Target, an antibiotic biosynthesis monooxygenase from Sphingomonadales: MSALLLITGTIQLPAEKLPEARAAMAEMIRASRAEPGCLHYSYAQDILVPDIIHVTEKWASADALAVHFASDHIVQWRRTWADLGISDRDLTLYEISSHRPT

Starting antibody Fv: VH: QVHLVQSGSELKKPGASVKVSCKASGYTVYSYPTKWVRQAPGQGLEWMGWIFGLIGALAYAQGFTGRFVFSLDTSVDTAFLEISSLKTEDTGIYYCATRVVNDNVRSYYNNRRKIVWGRGTLVTVSS VL: QSVLTQPPSASGTPGQSVNISCSGSSSKYANLKIYWYQQLPGTAPKLLIYRNDKRPSGVPDRFSGSKSDTSASLAISGLRSEDEADYYCATEDGDIDGLLFGGGTKLTVL

The site centred on a target loop, Gly85 to Arg89, between a helix bearing Arg78, Trp81 and Ala82 and a strand running from Asp90 to Glu95. Initially the light chain (LC) held the helix and loop, while the heavy chain (HC) met the strand and the helical residues Leu65 and Phe69. Binder residues are marked HC or LC, unmarked residues are the target's, and numbering is sequential along each chain. Every structure and binding outcome here was computed, not measured.

HC p.Ile55Tyr + LC p.Asp95Tyr, placed in the starting design, seemed unfavorable to predicted binding. HC Ile55 in CDR-H2 had packed against Leu65 and Phe69, while LC Asp95 in CDR-L3 only grazed Arg78. The variant could not be placed reliably. A tyrosine may be too bulky for that hydrophobic contact, but either mutation could have been responsible.

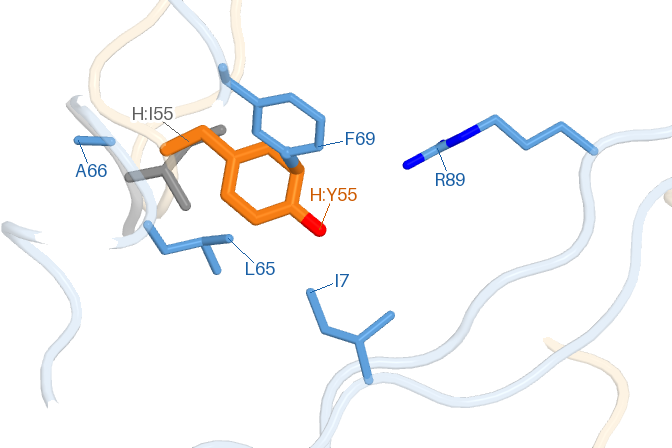
HC p.Ile55Tyr near Leu65 and Phe69, with the old side chain gray, the new one orange and target residues blue. Each close-up shows one of several predicted models, with close polar atoms joined by dashes; the text goes by what most predictions agree on, which may be fewer bonds.

LC p.Asn31Gln + LC p.Asp97Glu shifted predicted binding very unfavorably. LC Asn31 in CDR-L1 had hydrogen-bonded to the Ala82 backbone and rested on Gly85, and LC Asp97 in CDR-L3 had formed a salt bridge with Arg89. No dependable pose emerged. Each mutation only added a methylene, suggesting that reach mattered at one or both positions.

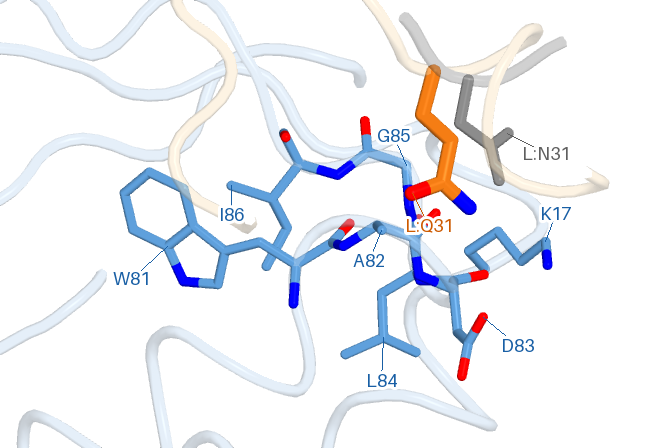
LC p.Asn31Gln, laid onto the earlier pose, near Ala82, Asp83 and Gly85.

After HC p.Arg112Thr + LC p.Lys28Arg, modelled binding remained comparable to the start. In CDR-L1, LC Arg28 traded the lysine's packing on Ala82 for packing and a salt bridge with Asp83. CDR-H3 lost the salt bridge from HC Arg112 to Asp90, along with the hold of HC Asp103 on Tyr94. Gains and losses may have cancelled.

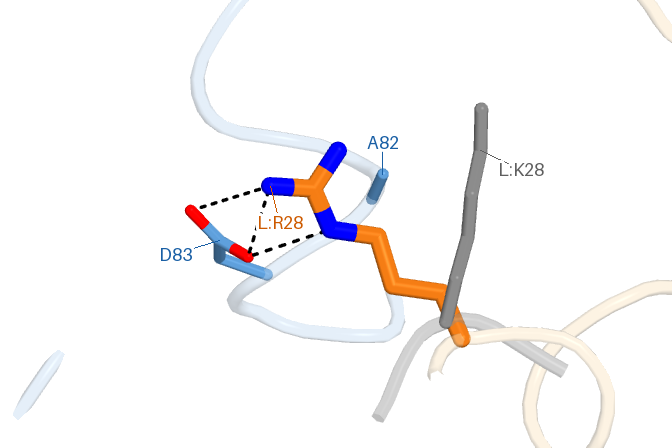
LC p.Lys28Arg beside Ala82 and Asp83.

With LC p.Asn31Phe + LC p.Arg51Gln, the predicted interaction suffered, and the pose became uncertain. Phenylalanine could not make the side-chain hydrogen bonds of an asparagine, and glutamine removed the positive charge of LC Arg51, which lay against Asp88 from CDR-L2. Either loss could have counted.

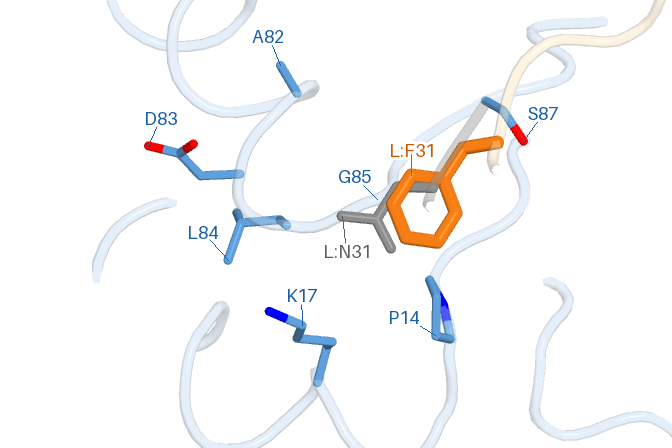
LC p.Asn31Phe near Ala82, Asp83 and Gly85.

Once HC p.Leu54Glu + HC p.Arg112Tyr were made, the binder was expected to grip about as tightly as before. HC Glu54 in CDR-H2 still packed on Leu93 but brought its negative charge close to Glu95, and HC Tyr112 made no lasting contact. The pose shifted and HC Arg99 took over the salt bridge to Asp90, perhaps compensating. The starting design remained the best so far.

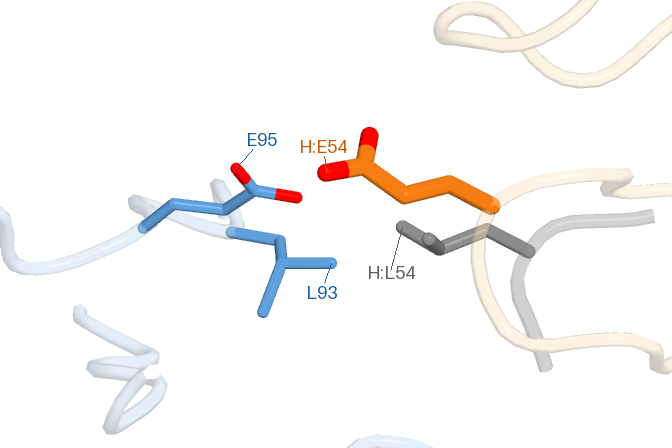
HC p.Leu54Glu beside Leu93 and Glu95.

For LC p.Tyr35Ser + LC p.Glu92Tyr, predicted affinity was an improvement on the start, and both were carried forward. LC Glu92 in CDR-L3 had hardly reached Arg89, whereas the tyrosine packed against both Arg89 and Trp81. That larger, less polar surface probably outweighed the loss of the hydrogen bond from LC Tyr35 in CDR-L1 to Asp88. The salt bridge from HC Arg112 also disappeared.

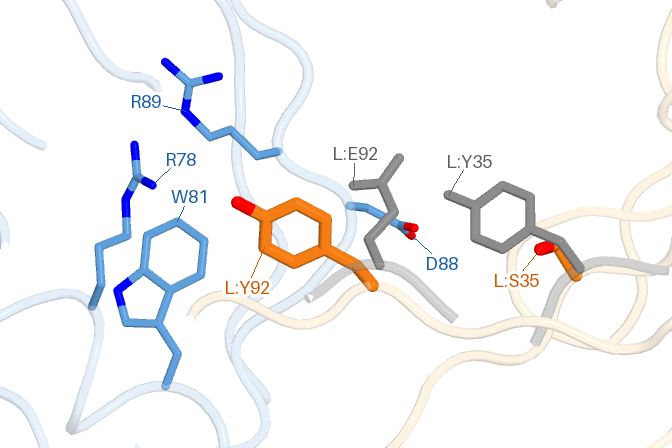
LC p.Tyr35Ser + LC p.Glu92Tyr with Trp81, Asp88 and Arg89.

HC p.Val101Pro + HC p.Arg113Ser, placed in the best design so far, seemed inconsequential for predicted binding and were not kept. HC Val101 had only brushed Thr92, and proline made no consistent contact. HC Ser113 gave up the arginine's salt bridge to Asp90 and hydrogen bond to Thr92. Elsewhere in CDR-H3, HC Asp103 left Tyr94 while HC Tyr109 settled on Asp46, Val49 and Ile52, apparently an even exchange.

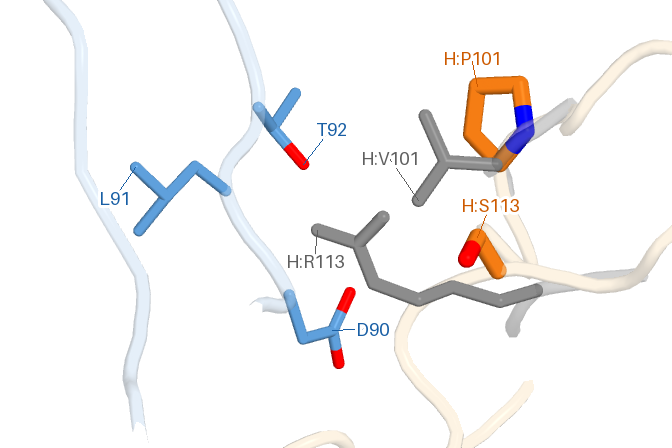
HC p.Val101Pro + HC p.Arg113Ser near Asp90 and Thr92.

HC p.Leu54Asn + HC p.Arg112Leu moved predicted binding sharply downward, leaving no trustworthy pose. HC Leu54 had packed on Leu93, while HC Arg112 by now only skimmed the strand. Asparagine may have been too short to preserve the packing that glutamate had kept, though the leucine's share could not be separated.

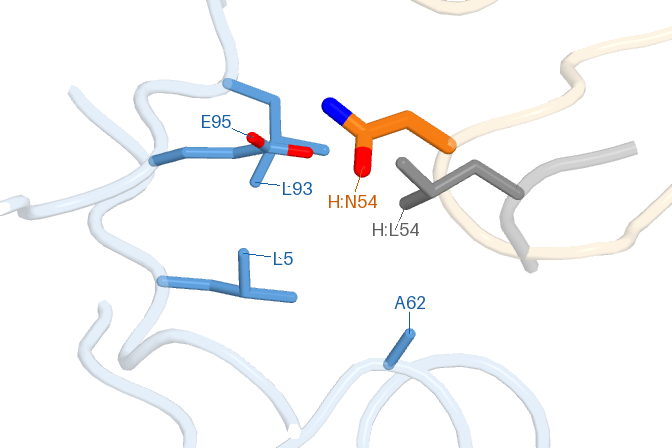
HC p.Leu54Asn near Leu93 and Glu95.

After HC p.Arg113Ser + LC p.Tyr92Leu, modelled binding improved, giving a new best design so far. LC Leu92 stayed on Trp81 and packed against Ser87 instead of Arg89. The serine again surrendered the salt bridge to Asp90, and in a shifted pose HC Tyr109 reached Asp46 and Val49 while HC Ile55 gained Ala62. Since the serine had brought no gain alongside proline, the leucine may have made the difference, but it was never tested alone.

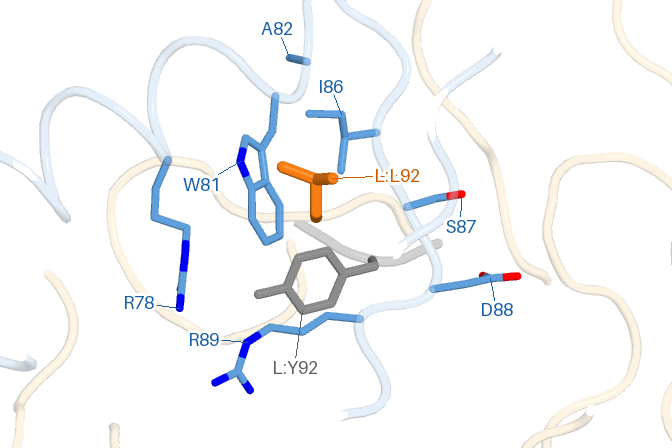
LC p.Tyr92Leu among Trp81, Ser87 and Arg89.

With LC p.Asn31Tyr + LC p.Arg51Pro, the predicted interaction suffered badly, and no pose was convincing. LC Asn31 had by then been hydrogen-bonding to the Asp83 backbone, and LC Arg51 had packed on Gln12 and formed a salt bridge with Asp88. A ring may not fit the asparagine's place, and proline both removed the charge and could have distorted CDR-L2.

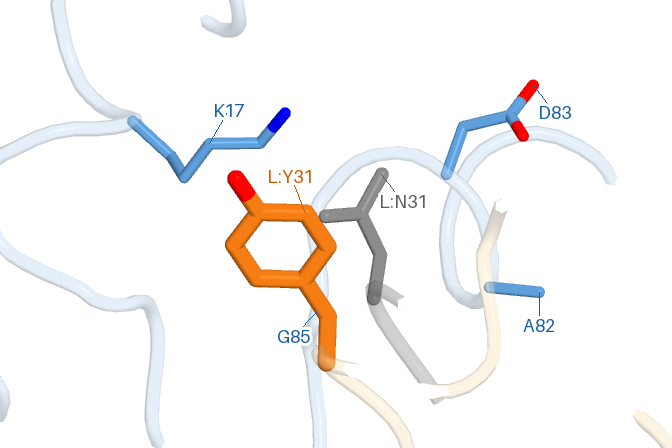
LC p.Asn31Tyr near Lys17, Ala82 and Asp83.

Once HC p.Ser31Lys + LC p.Gly94Ala were made, the expected grip was about that of the best design so far, which was retained. HC Lys31 gave CDR-H1 a new salt bridge to Glu95. In CDR-L3, where the glycine had scarcely met Arg78, LC Ala94 made a backbone hydrogen bond to it and packed on Arg78 and Trp81. The contacts did not explain the lack of gain.

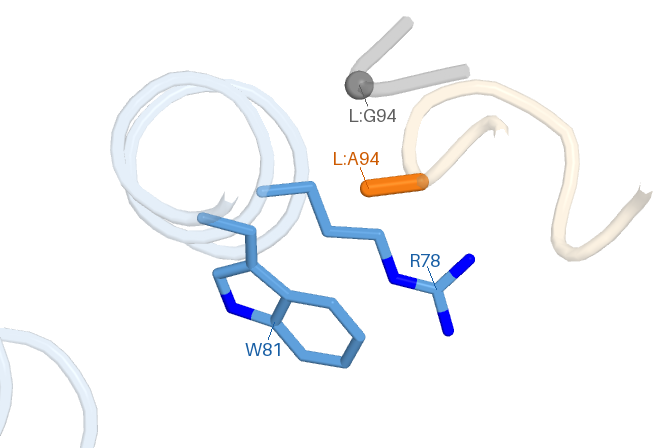
LC p.Gly94Ala against Arg78 and Trp81.

For HC p.Tyr109Lys + LC p.Gly94Asp, predicted affinity showed a steep decline, with no reliable pose. HC Tyr109 had hydrogen-bonded to Asp46 and packed against it, Val49 and Ile52, a partly greasy surface that lysine would probably cover poorly. The aspartate, although complementary to Arg78 in charge, may have been hard to accommodate so close to the helix.

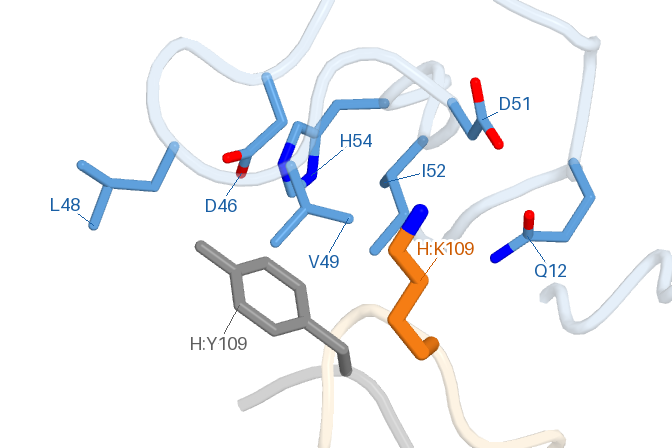
HC p.Tyr109Lys, laid onto the earlier pose, near Asp46, Val49 and Ile52.

LC p.Asn31Ala + LC p.Gly94Glu, placed in the best design so far, seemed strongly unfavorable to predicted binding. LC Ala31 lost the hydrogen bond to the Asp83 backbone and only grazed Ala82, and neighboring LC Lys28 and LC Leu32 lost their packing on the helix. LC Glu94 lay against Trp81 without pairing with Arg78. CDR-L1 had apparently loosened, though either mutation could have caused that.

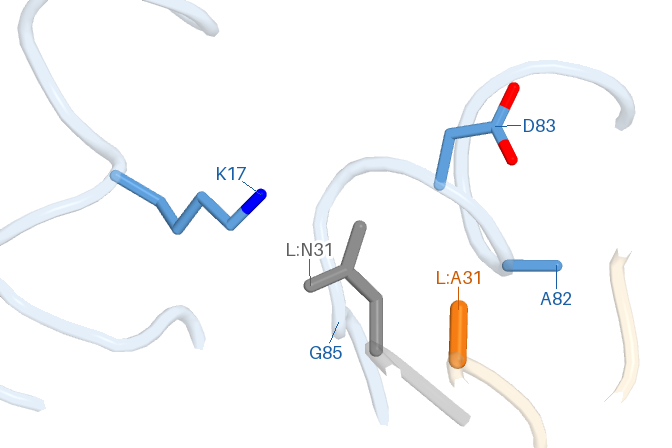
LC p.Asn31Ala near Ala82 and Asp83.

HC p.Leu54Ala + LC p.Arg51Lys shifted predicted binding far in the unfavorable direction, and the complex could not be modelled with confidence. Alanine cut away most of a side chain that had packed on Glu95. Lysine kept the positive charge, but may not have reproduced the flat guanidinium's fit against Gln12 and Asp88.

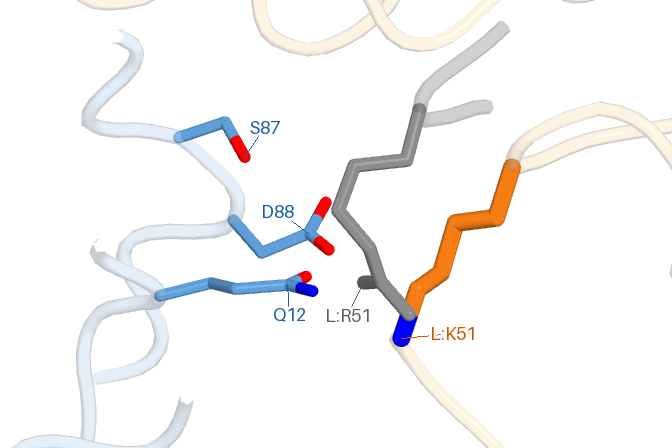
LC p.Arg51Lys near Gln12, Ser87 and Asp88.

After HC p.Asn110Phe + LC p.Tyr50Phe, modelled binding deteriorated. HC Phe110 in CDR-H3 stayed as marginal to Asp90 as the asparagine had been, and HC Tyr109 gained packing on His54. The framework residue LC Tyr50 had packed on Asp88, but without its hydroxyl it hardly made contact. That loss beside the central loop may explain the decline.

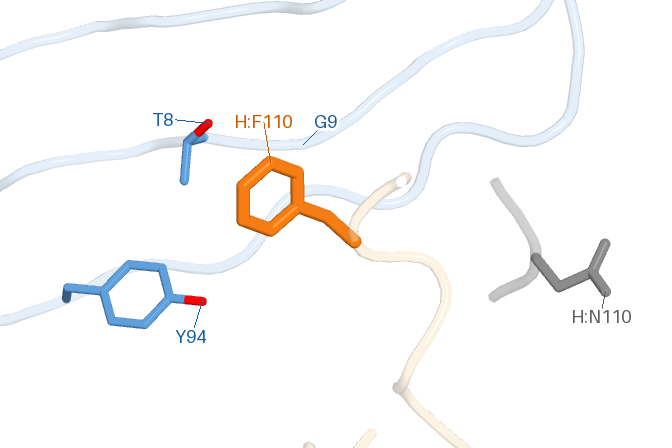
HC p.Asn110Phe, with the old binder laid onto the new pose, near Thr8, Gly9 and Tyr94.

With LC p.Ser35Tyr + LC p.Asp95Leu, the predicted interaction benefited, and both were carried forward. Where the serine had made no lasting contact, the restored LC Tyr35 hydrogen-bonded to the side chain and backbone of Asp88. LC Leu95 exchanged a salt bridge with Arg79 for packing on Val75 and Arg79, and LC Gly94 regained its backbone hydrogen bond to Arg78. Leucine plausibly suited the valine and the arginine's aliphatic stem, but the credit belonged to the pair.

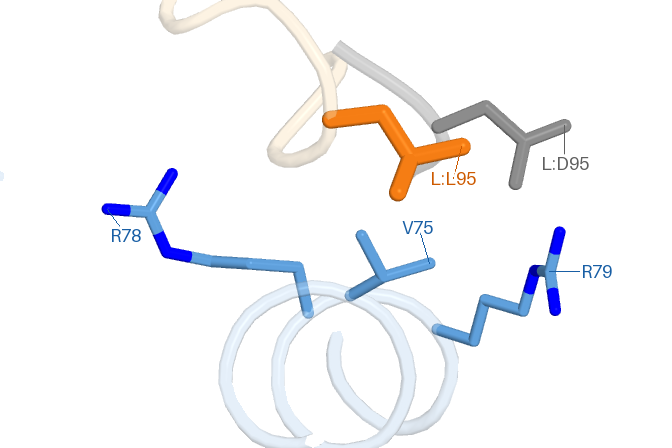
LC p.Asp95Leu beside Val75, Arg78 and Arg79.

Once HC p.Ala57Val + LC p.Gly94Ala were made, the binder was predicted to hold about as tightly as the best design so far, so neither was kept. HC Val57 in CDR-H2 packed on Phe69, where alanine had only brushed Ala66, and LC Ala94 again packed on Arg78 and Trp81. Possibly offsetting this, HC Ile55 lost Ala62, and LC Arg51 and LC Leu92 lost Ser87.

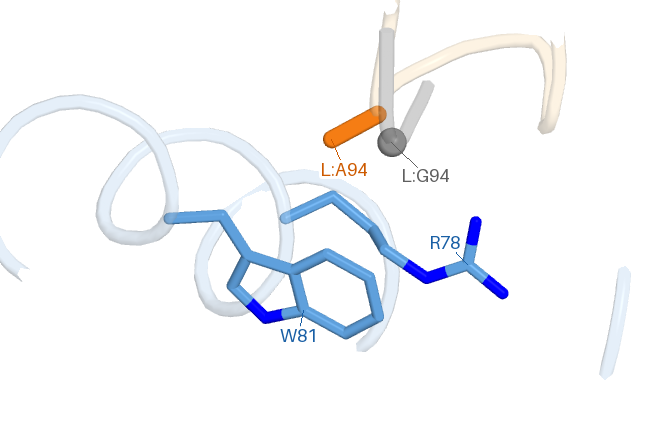
LC p.Gly94Ala beside Arg78 and Trp81.

The best design overall differed from the start by HC p.Arg113Ser + LC p.Glu92Leu + LC p.Asp95Leu. It was predicted to bind far better, with a confidently modelled interface.

Its sequence: VH: QVHLVQSGSELKKPGASVKVSCKASGYTVYSYPTKWVRQAPGQGLEWMGWIFGLIGALAYAQGFTGRFVFSLDTSVDTAFLEISSLKTEDTGIYYCATRVVNDNVRSYYNNRSKIVWGRGTLVTVSS VL: QSVLTQPPSASGTPGQSVNISCSGSSSKYANLKIYWYQQLPGTAPKLLIYRNDKRPSGVPDRFSGSKSDTSASLAISGLRSEDEADYYCATLDGLIDGLLFGGGTKLTVL

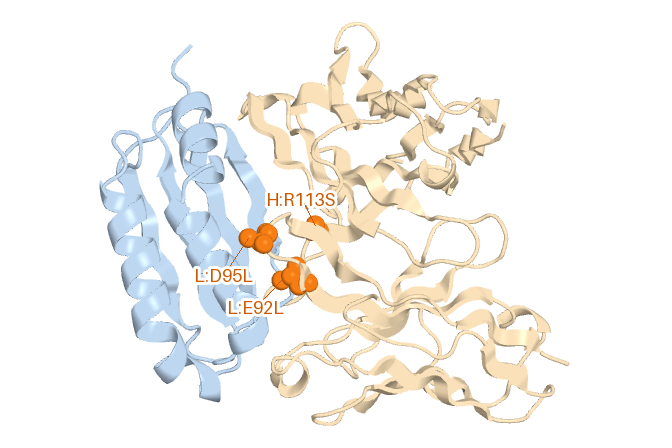
The whole final complex, with the target pale blue, the binder pale orange and side chains differing from the start as orange spheres.

For this target, the predictions favored hydrophobic packing around a precisely matched polar core, although mutations always came in pairs and individual assignments remain inferences. The core was Asp88, held by an arginine at LC 51 and tyrosines at LC 35 and LC 50. It was flanked by a short amide at LC 31 for the Asp83 backbone and an aspartate at LC 97 for Arg89. Around it, the models favored leucine at LC 92 against Trp81 and at LC 95 against Val75 and Arg79. They also favored keeping isoleucine at HC 55 for Leu65 and Phe69, tyrosine at HC 109 for Asp46, Val49 and Ile52, and a leucine-sized residue at HC 54. Arginine salt bridges from HC 112 and HC 113 to Asp90 appeared dispensable, and added ones to Asp83 or Glu95 brought no net gain. The predictions argued against replacing LC Asn31 or LC Arg51, even conservatively, against shortening HC Leu54, and against acids at LC 94, where glycine or alanine sufficed.